A glutamate in a surface loop sits at the middle of this site on the cobalamin biosynthesis protein CbiX from a Deltaproteobacteria bacterium, with a methionine on one side and a leucine on the other. The starting design is a 79-residue helical minibinder. All structures here are computer models, and every effect on binding is predicted from them rather than measured.

Target sequence: MTPATTSSPEDSPARSRRGLVILDHGARDDAANSQLAALADAIARQRPGWLVRHAHMELAEPDLDQAIDSLVRSGVSEIFVHLHFLGSGFHVRESIPELVDTARIRHPGIEIETSDPLGDDPLLADIVLARLDARTGRGENT

Starting design: GIEGMTFDEFYDEYSGEIERAYLASRAESSGDEYSDAEYLYFALRRYYRRYRRSTNPAYRRALYRYVRRQFLRWRRSRQ

That glutamate is the target's E58. The binder's second helix lies along its loop and reaches the acidic residues E61, D63 and D65. The third helix follows the target's helical surface from F90 to R106, while the loop after the first helix meets the target's R28. Each variant is compared with the current lead, which at first is the starting design.

## Variant 1: A58R and A62L

With A58R and A62L in the binder's third helix, predicted affinity is much lower. In the lead, A58 only grazes the target's I105 and A62 rests against its T102. The variant cannot be placed on the target reliably. Alanine lets helices approach closely, so larger side chains may hold them apart, though either edit could be responsible.

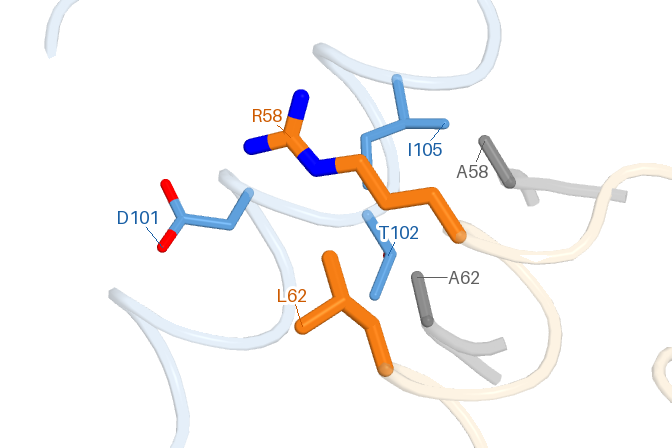
Binder edits A62L and A58R near the target's D101, T102 and I105, with old side chains in gray, new ones in orange and target residues in blue. Each close-up shows one of several predicted models, with close polar atoms joined by dashes; the text counts only contacts that most of the models share.

## Variant 2: R46Q and Y66H

Pairing R46Q with Y66H makes the modelled interaction far weaker. The binder's R46, in the second helix, hydrogen-bonds to the backbone of the target's E58 and forms a salt bridge with E61. Y66, in the third, hydrogen-bonds to E58 and lies against the target's S95, E98 and L99. Glutamine lacks the charge and histidine the reach of the residue it replaces. No dependable binding arrangement emerges, perhaps because both helices lose a hold on E58.

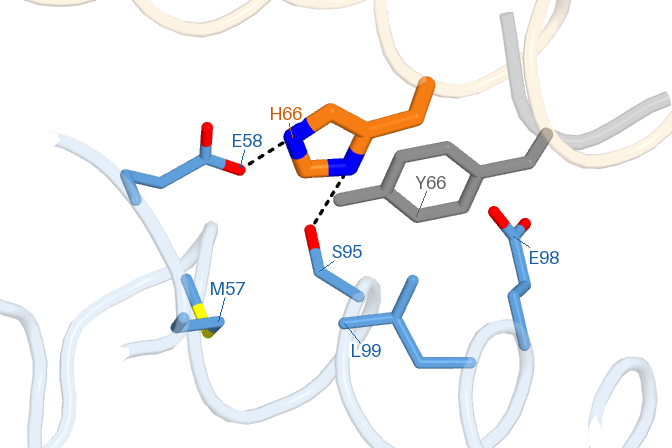
The binder's Y66H edit with target residues M57, E58, S95, E98 and L99.

## Variant 3: R50P and R65K

The combination of R50P and R65K is computed to be highly unfavorable. R50 forms salt bridges from the binder's second helix to the target's D63 and D65, whereas R65, in the third helix, just brushes the target's E98 and I105. The variant's placement is uncertain. Proline removes the charge and tends to break helices, making it the likelier cause, but the lysine is not tested alone.

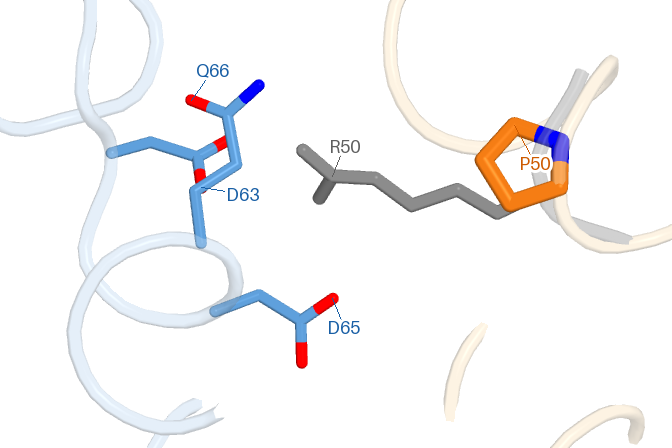
R50P beside the target's D63, D65 and Q66, with the variant laid onto the earlier design's pose.

## Variant 4: F42N and Y47F

Predicted affinity decreases sharply when F42N and Y47F are made in the binder's second helix. F42 covers the target's E58 and L59, and Y47 hydrogen-bonds to E58 while touching the target's L99. Asparagine puts a small polar group on a packing surface, and phenylalanine has no hydroxyl to offer the glutamate. The model finds no convincing fit, and the two effects cannot be separated.

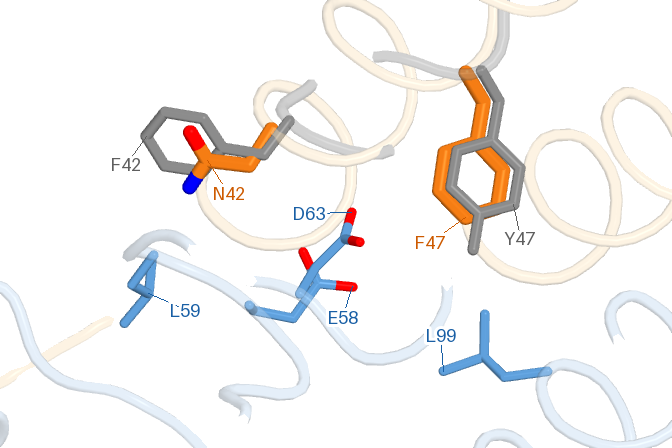
Y47F and F42N with the target's E58, L59, D63 and L99.

## Variant 5: Y39F

Y39F, in the binder's second helix, leaves predicted affinity about the same. The tyrosine nestles among the target's H25, M57, L59 and H91, and phenylalanine keeps most of these neighbors, exchanging L59 for E58. Nearby, the binder's R46 loses its salt bridge to E61 and comes against the target's D63. The ring appears sufficient here without its hydroxyl. The lead keeps Y39.

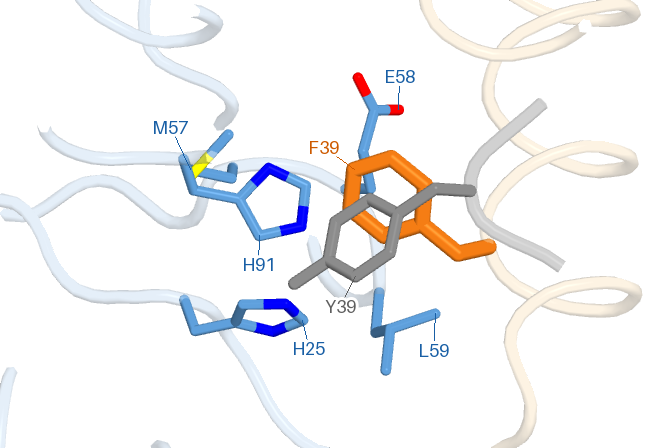
Y39F among target residues H25, M57, E58, L59 and H91.

## Variant 6: R69K

With R69K in the binder's third helix, the modelled interaction gets stronger. Arginine forms salt bridges with the target's E94 and E98 and leans on E98. Lysine preserves those bridges and also lies against the target's F90 and E94. Its slimmer side chain may fit this spot better, bringing its hydrocarbon portion to the aromatic ring while its charge still serves the glutamates. This variant becomes the current lead.

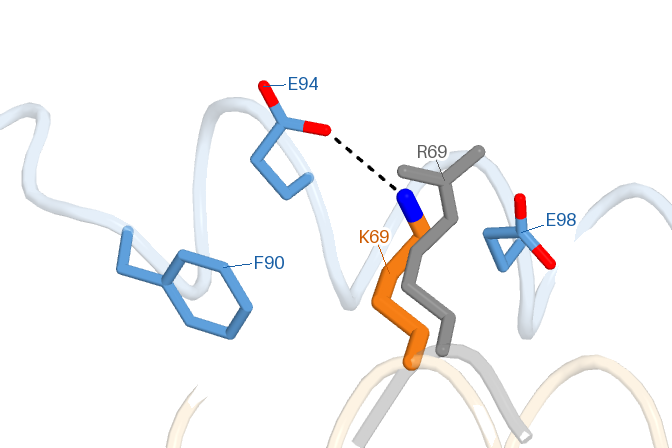
R69K with the target's F90, E94 and E98.

## Variant 7: R65Y

Predicted affinity is lower with R65Y. In the current lead, this third-helix arginine makes only glancing contact with the target's E98 and D101. Tyrosine has no consistent partner, although the binder's Q70 gains contact with the target's F90. A positive charge near these acids may help even without a salt bridge, so losing it could account for the decline. R65 stays.

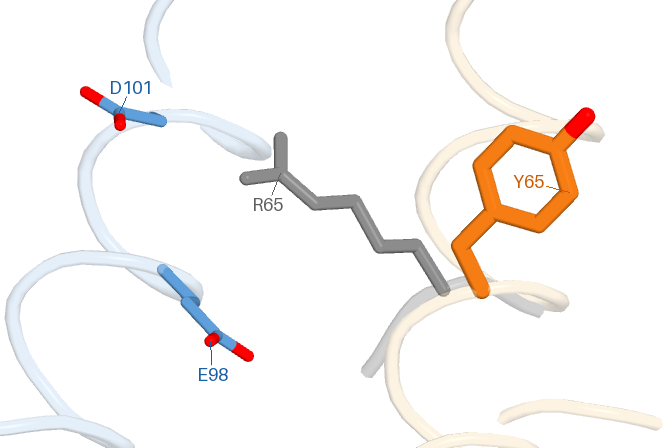
The binder's R65Y edit near the target's E98 and D101.

## Variant 8: Q70M

Q70M, further along the binder's third helix, is computed to be strongly unfavorable. Glutamine hydrogen-bonds to the target's S95, while methionine gives up that bond and settles against the target's F90. The new nonpolar contact does not appear to make up for a polar one that may help set the helix in position.

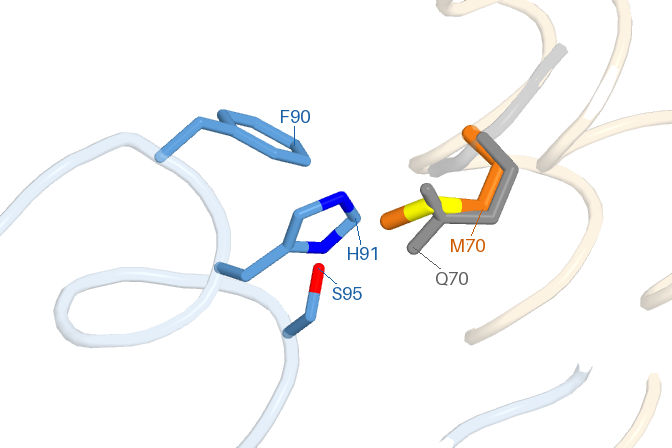
Q70M beside target residues F90, H91 and S95.

## Variant 9: F42V

After F42V in the binder's second helix, the modelled interaction is essentially unchanged. Phenylalanine touches the target's E58 and L59, and the smaller valine reaches only E58. A full aromatic ring therefore seems dispensable, although this does not show whether the polar asparagine of variant 4 would be tolerated alone. The current lead retains F42.

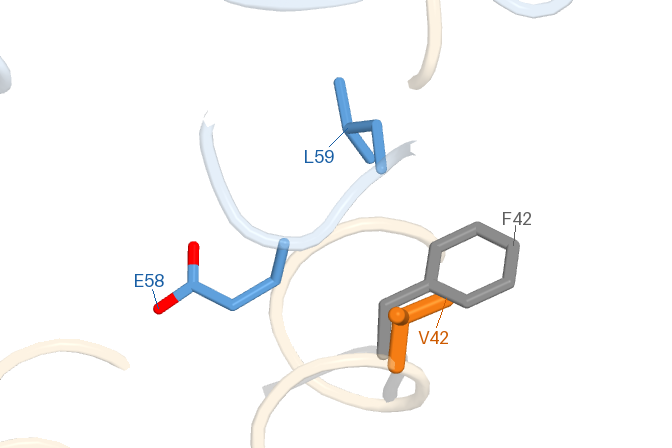
F42V next to the target's E58 and L59.

## Variant 10: E38D and L63H

Together, E38D and L63H bring a large decrease in predicted affinity. The binder's E38, in the second helix, forms a salt bridge with the target's R28, and its L63, in the third, skims the target's T102. The variant has no trustworthy position on the target. Aspartate keeps the charge but may fall short of R28, and histidine may disturb the packing around the leucine. Neither explanation is isolated.

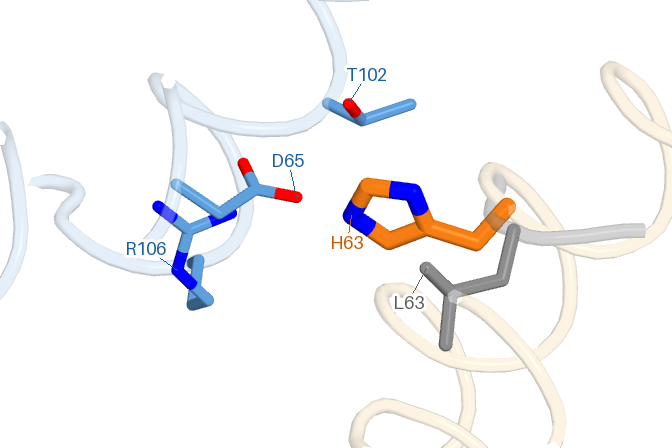
The binder's L63H edit near the target's D65, T102 and R106.

## Variant 11: R73M

The modelled interaction becomes much weaker with R73M, late in the binder's third helix. Arginine lies against the target's F90, and with methionine the complex is no longer predicted reliably. That one contact hardly explains so large a loss. Arginine's flat, charged end may suit the aromatic ring, or its charge may help near this acidic surface.

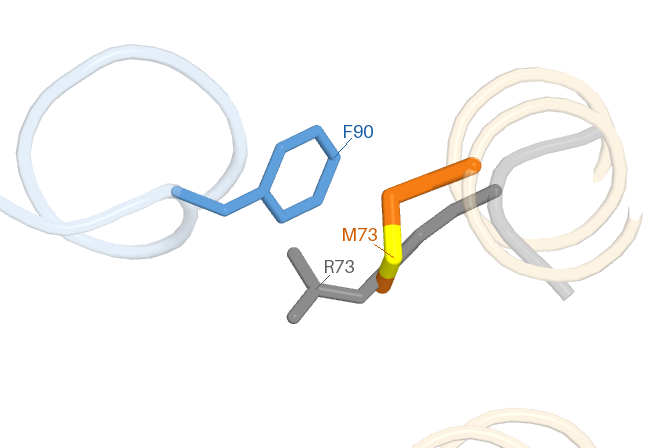
R73M beside the target's F90.

## Variant 12: Y59E

For Y59E, early in the binder's third helix, predicted affinity is far lower. The tyrosine hydrogen-bonds to the target's D65 and rests on its T102 and R106. Glutamate could in principle pair with R106, yet the model cannot settle on a binding arrangement. Losing the broad ring and bringing a negative charge near D65 are both plausible causes.

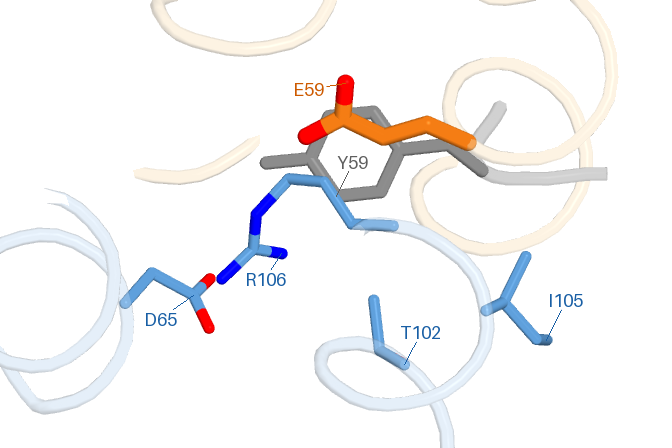
The binder's Y59E edit with the target's D65, T102, I105 and R106.

## Variant 13: R53A and L72R

Predicted affinity increases with R53A in the binder's second helix and L72R in its third. Neither position makes lasting contact with the target before or after. The only interface change is that the binder's Y34 loses its hydrogen bond to the backbone of the target's R28, so the contacts do not explain the gain. An effect on the binder's own fold or charge distribution is possible. Both edits enter the current lead, with neither credited individually.

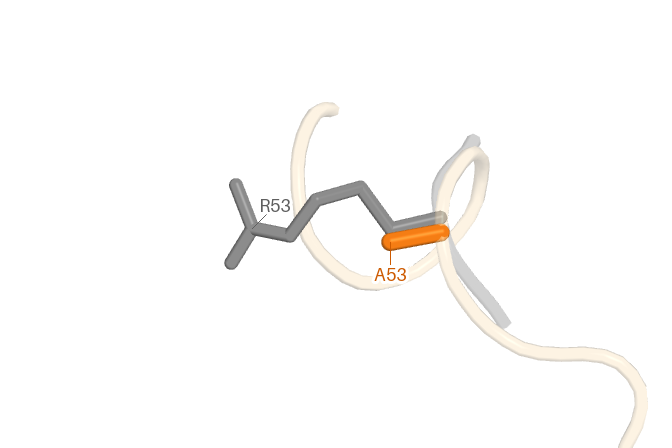
The binder's R53A edit, with no target residue close enough to be drawn.

## Variant 14: E33Q

E33Q, in the loop before the binder's second helix, is computed to be roughly neutral. Glutamate and glutamine alike sit at the fringe of the target's R28. The negative charge seems to add little from this position, and the current lead keeps E33.

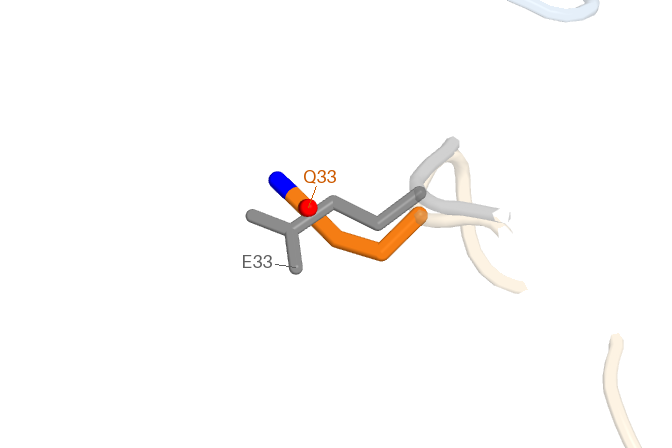
The binder's E33Q edit, with no target residue near enough to appear.

## Variant 15: D32W and R46W

Introducing D32W and R46W leaves the modelled interaction far weaker. The binder's loop residue D32 sits near the like-charged D29 of the target. R46 now bridges to the target's E61 and D63 as well as bonding to the backbone of E58. The variant yields no credible complex. Any relief of repulsion at position 32 may be outweighed by tryptophan's bulk or the loss of R46's charge. As in variant 2, R46 is not changed alone.

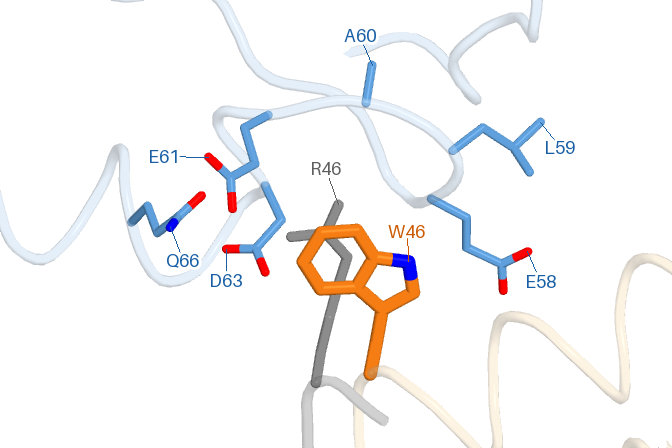
R46W with the target's E58, L59, A60, E61, D63 and Q66.

## Variant 16: R65E

R65E causes predicted affinity to decrease steeply. The binder's arginine is only marginally in touch with the target's E98 and I105, yet with glutamate the binder's placement becomes uncertain. Together with variant 7, this suggests an electrostatic role: removing the positive charge near E98 is costly, and reversing it is more so. Variant 3 kept the charge with lysine, but its proline obscures the comparison.

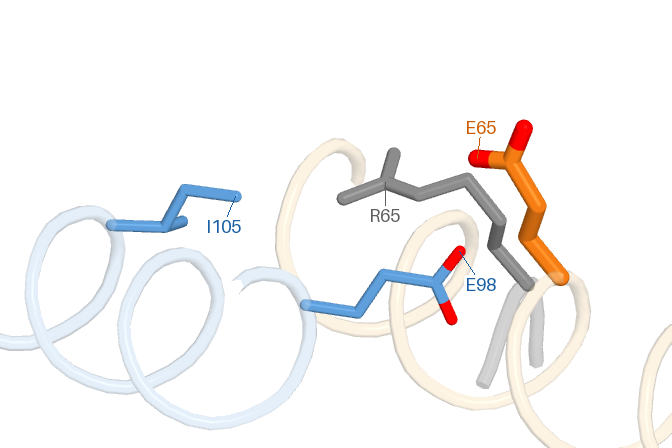
The binder's R65E edit near the target's E98 and I105.

## Variant 17: Y59A and Q70L

Y59A with Q70L, both in the binder's third helix, is computed to be very unfavorable. Y59 hydrogen-bonds to the target's D65 and R106 and lies against T102 and R106, while Q70 bonds to the target's S95. Neither replacement side chain can make such bonds, and no reliable fit is found. Variants 8 and 12 show that each position is sensitive alone, so both edits may contribute.

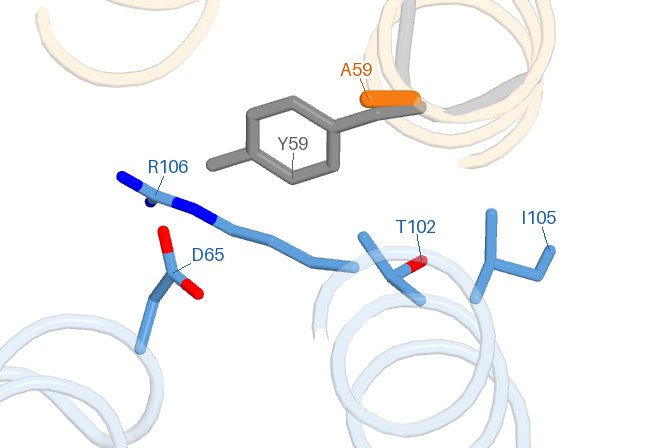
Y59A near the target's D65, T102, I105 and R106, with the variant overlaid on the earlier design's pose.

## Variant 18: Y34S and E38Q

With Y34S and E38Q, predicted affinity is much lower. The binder's loop residue Y34 covers the target's A27, R28 and L59, whereas serine instead hydrogen-bonds to E58. At position 38, glutamine reduces the salt bridge with R28 to a hydrogen bond and touches L59. The binder's S29 also loses its bond to R28, Y39 leaves L59, and F42 leaves E58, while R46 gains contact with the target's D63. The new contacts seem a poor exchange for the ring and the charge pair, though the edits' shares are unknown.

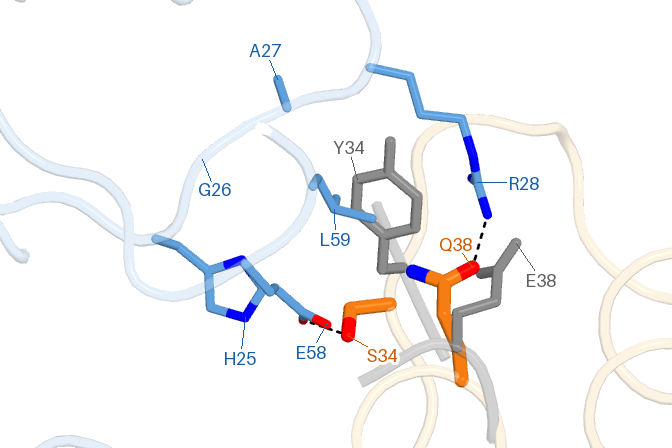
Y34S and E38Q with the target's H25, G26, A27, R28, E58 and L59.

## Variant 19: Y47R

The modelled interaction gets stronger with Y47R in the binder's second helix. In the current lead, the tyrosine touches the target's E58 and L99 but no longer makes its original hydrogen bond. Arginine gives up the L99 contact and forms a salt bridge with E58, which plausibly drives the gain. Elsewhere, the binder's Y34 shifts from the target's A27 and R28 to touch and hydrogen-bond with H25, and E38 gains contact with L59 as Y39 loses it. The edit is carried forward.

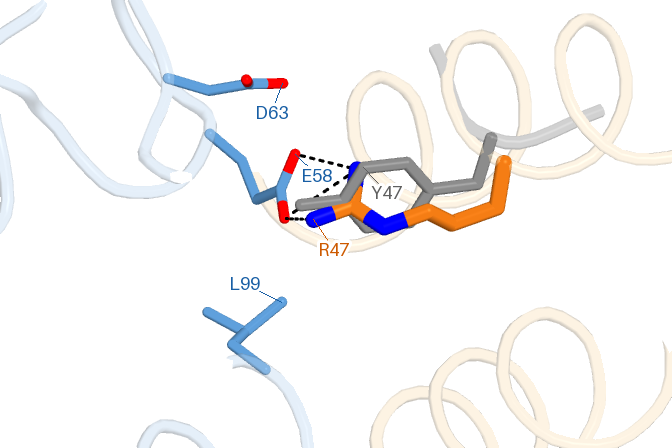
Y47R with the target's E58, D63 and L99.

## What the target wants

Variant 19 is the best design overall, carrying Y47R, R53A, R69K and L72R. Its predicted affinity is far higher than that of the starting design, and its interface is modelled with confidence.

Final design: GIEGMTFDEFYDEYSGEIERAYLASRAESSGDEYSDAEYLYFALRRRYRRYRASTNPAYRRALYRYVRKQFRRWRRSRQ

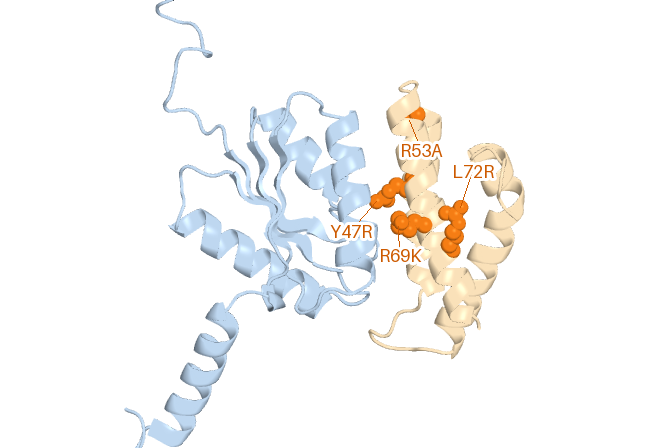
The whole final complex, with the target in pale blue, the binder in pale orange and side chains that differ from the start as orange spheres.

The predictions favor positive charge along the target's acidic surface. The binder's R46 and R47 pair with the target's E58, R46 also reaches E61 and D63, and R50 meets D63 and D65. Of these, only the arginine at 47 is tested alone. On the third helix, lysine is preferred to arginine at 69, facing the target's F90, E94 and E98. Arginine is favored at 65 near E98 and at 73 against F90, despite modest contacts.

The models also favor keeping the binder's Q70 for its hydrogen bond to the target's S95, and Y59 against T102 and R106. Paired edits give more tentative support to Y66 bonding with the target's E58, E38 pairing with R28, Y34 beside H25 and L59, and small residues at binder positions 58 and 62. There is latitude for phenylalanine at 39, valine at 42 and glutamine at 33, with no predicted gain.

The changes the predictions most clearly disfavor are an acid at binder position 59 or 65, loss of the positive charge at 65, and methionine in place of Q70 or R73. Proline within the second helix is also best avoided, though the evidence for that comes from a paired edit.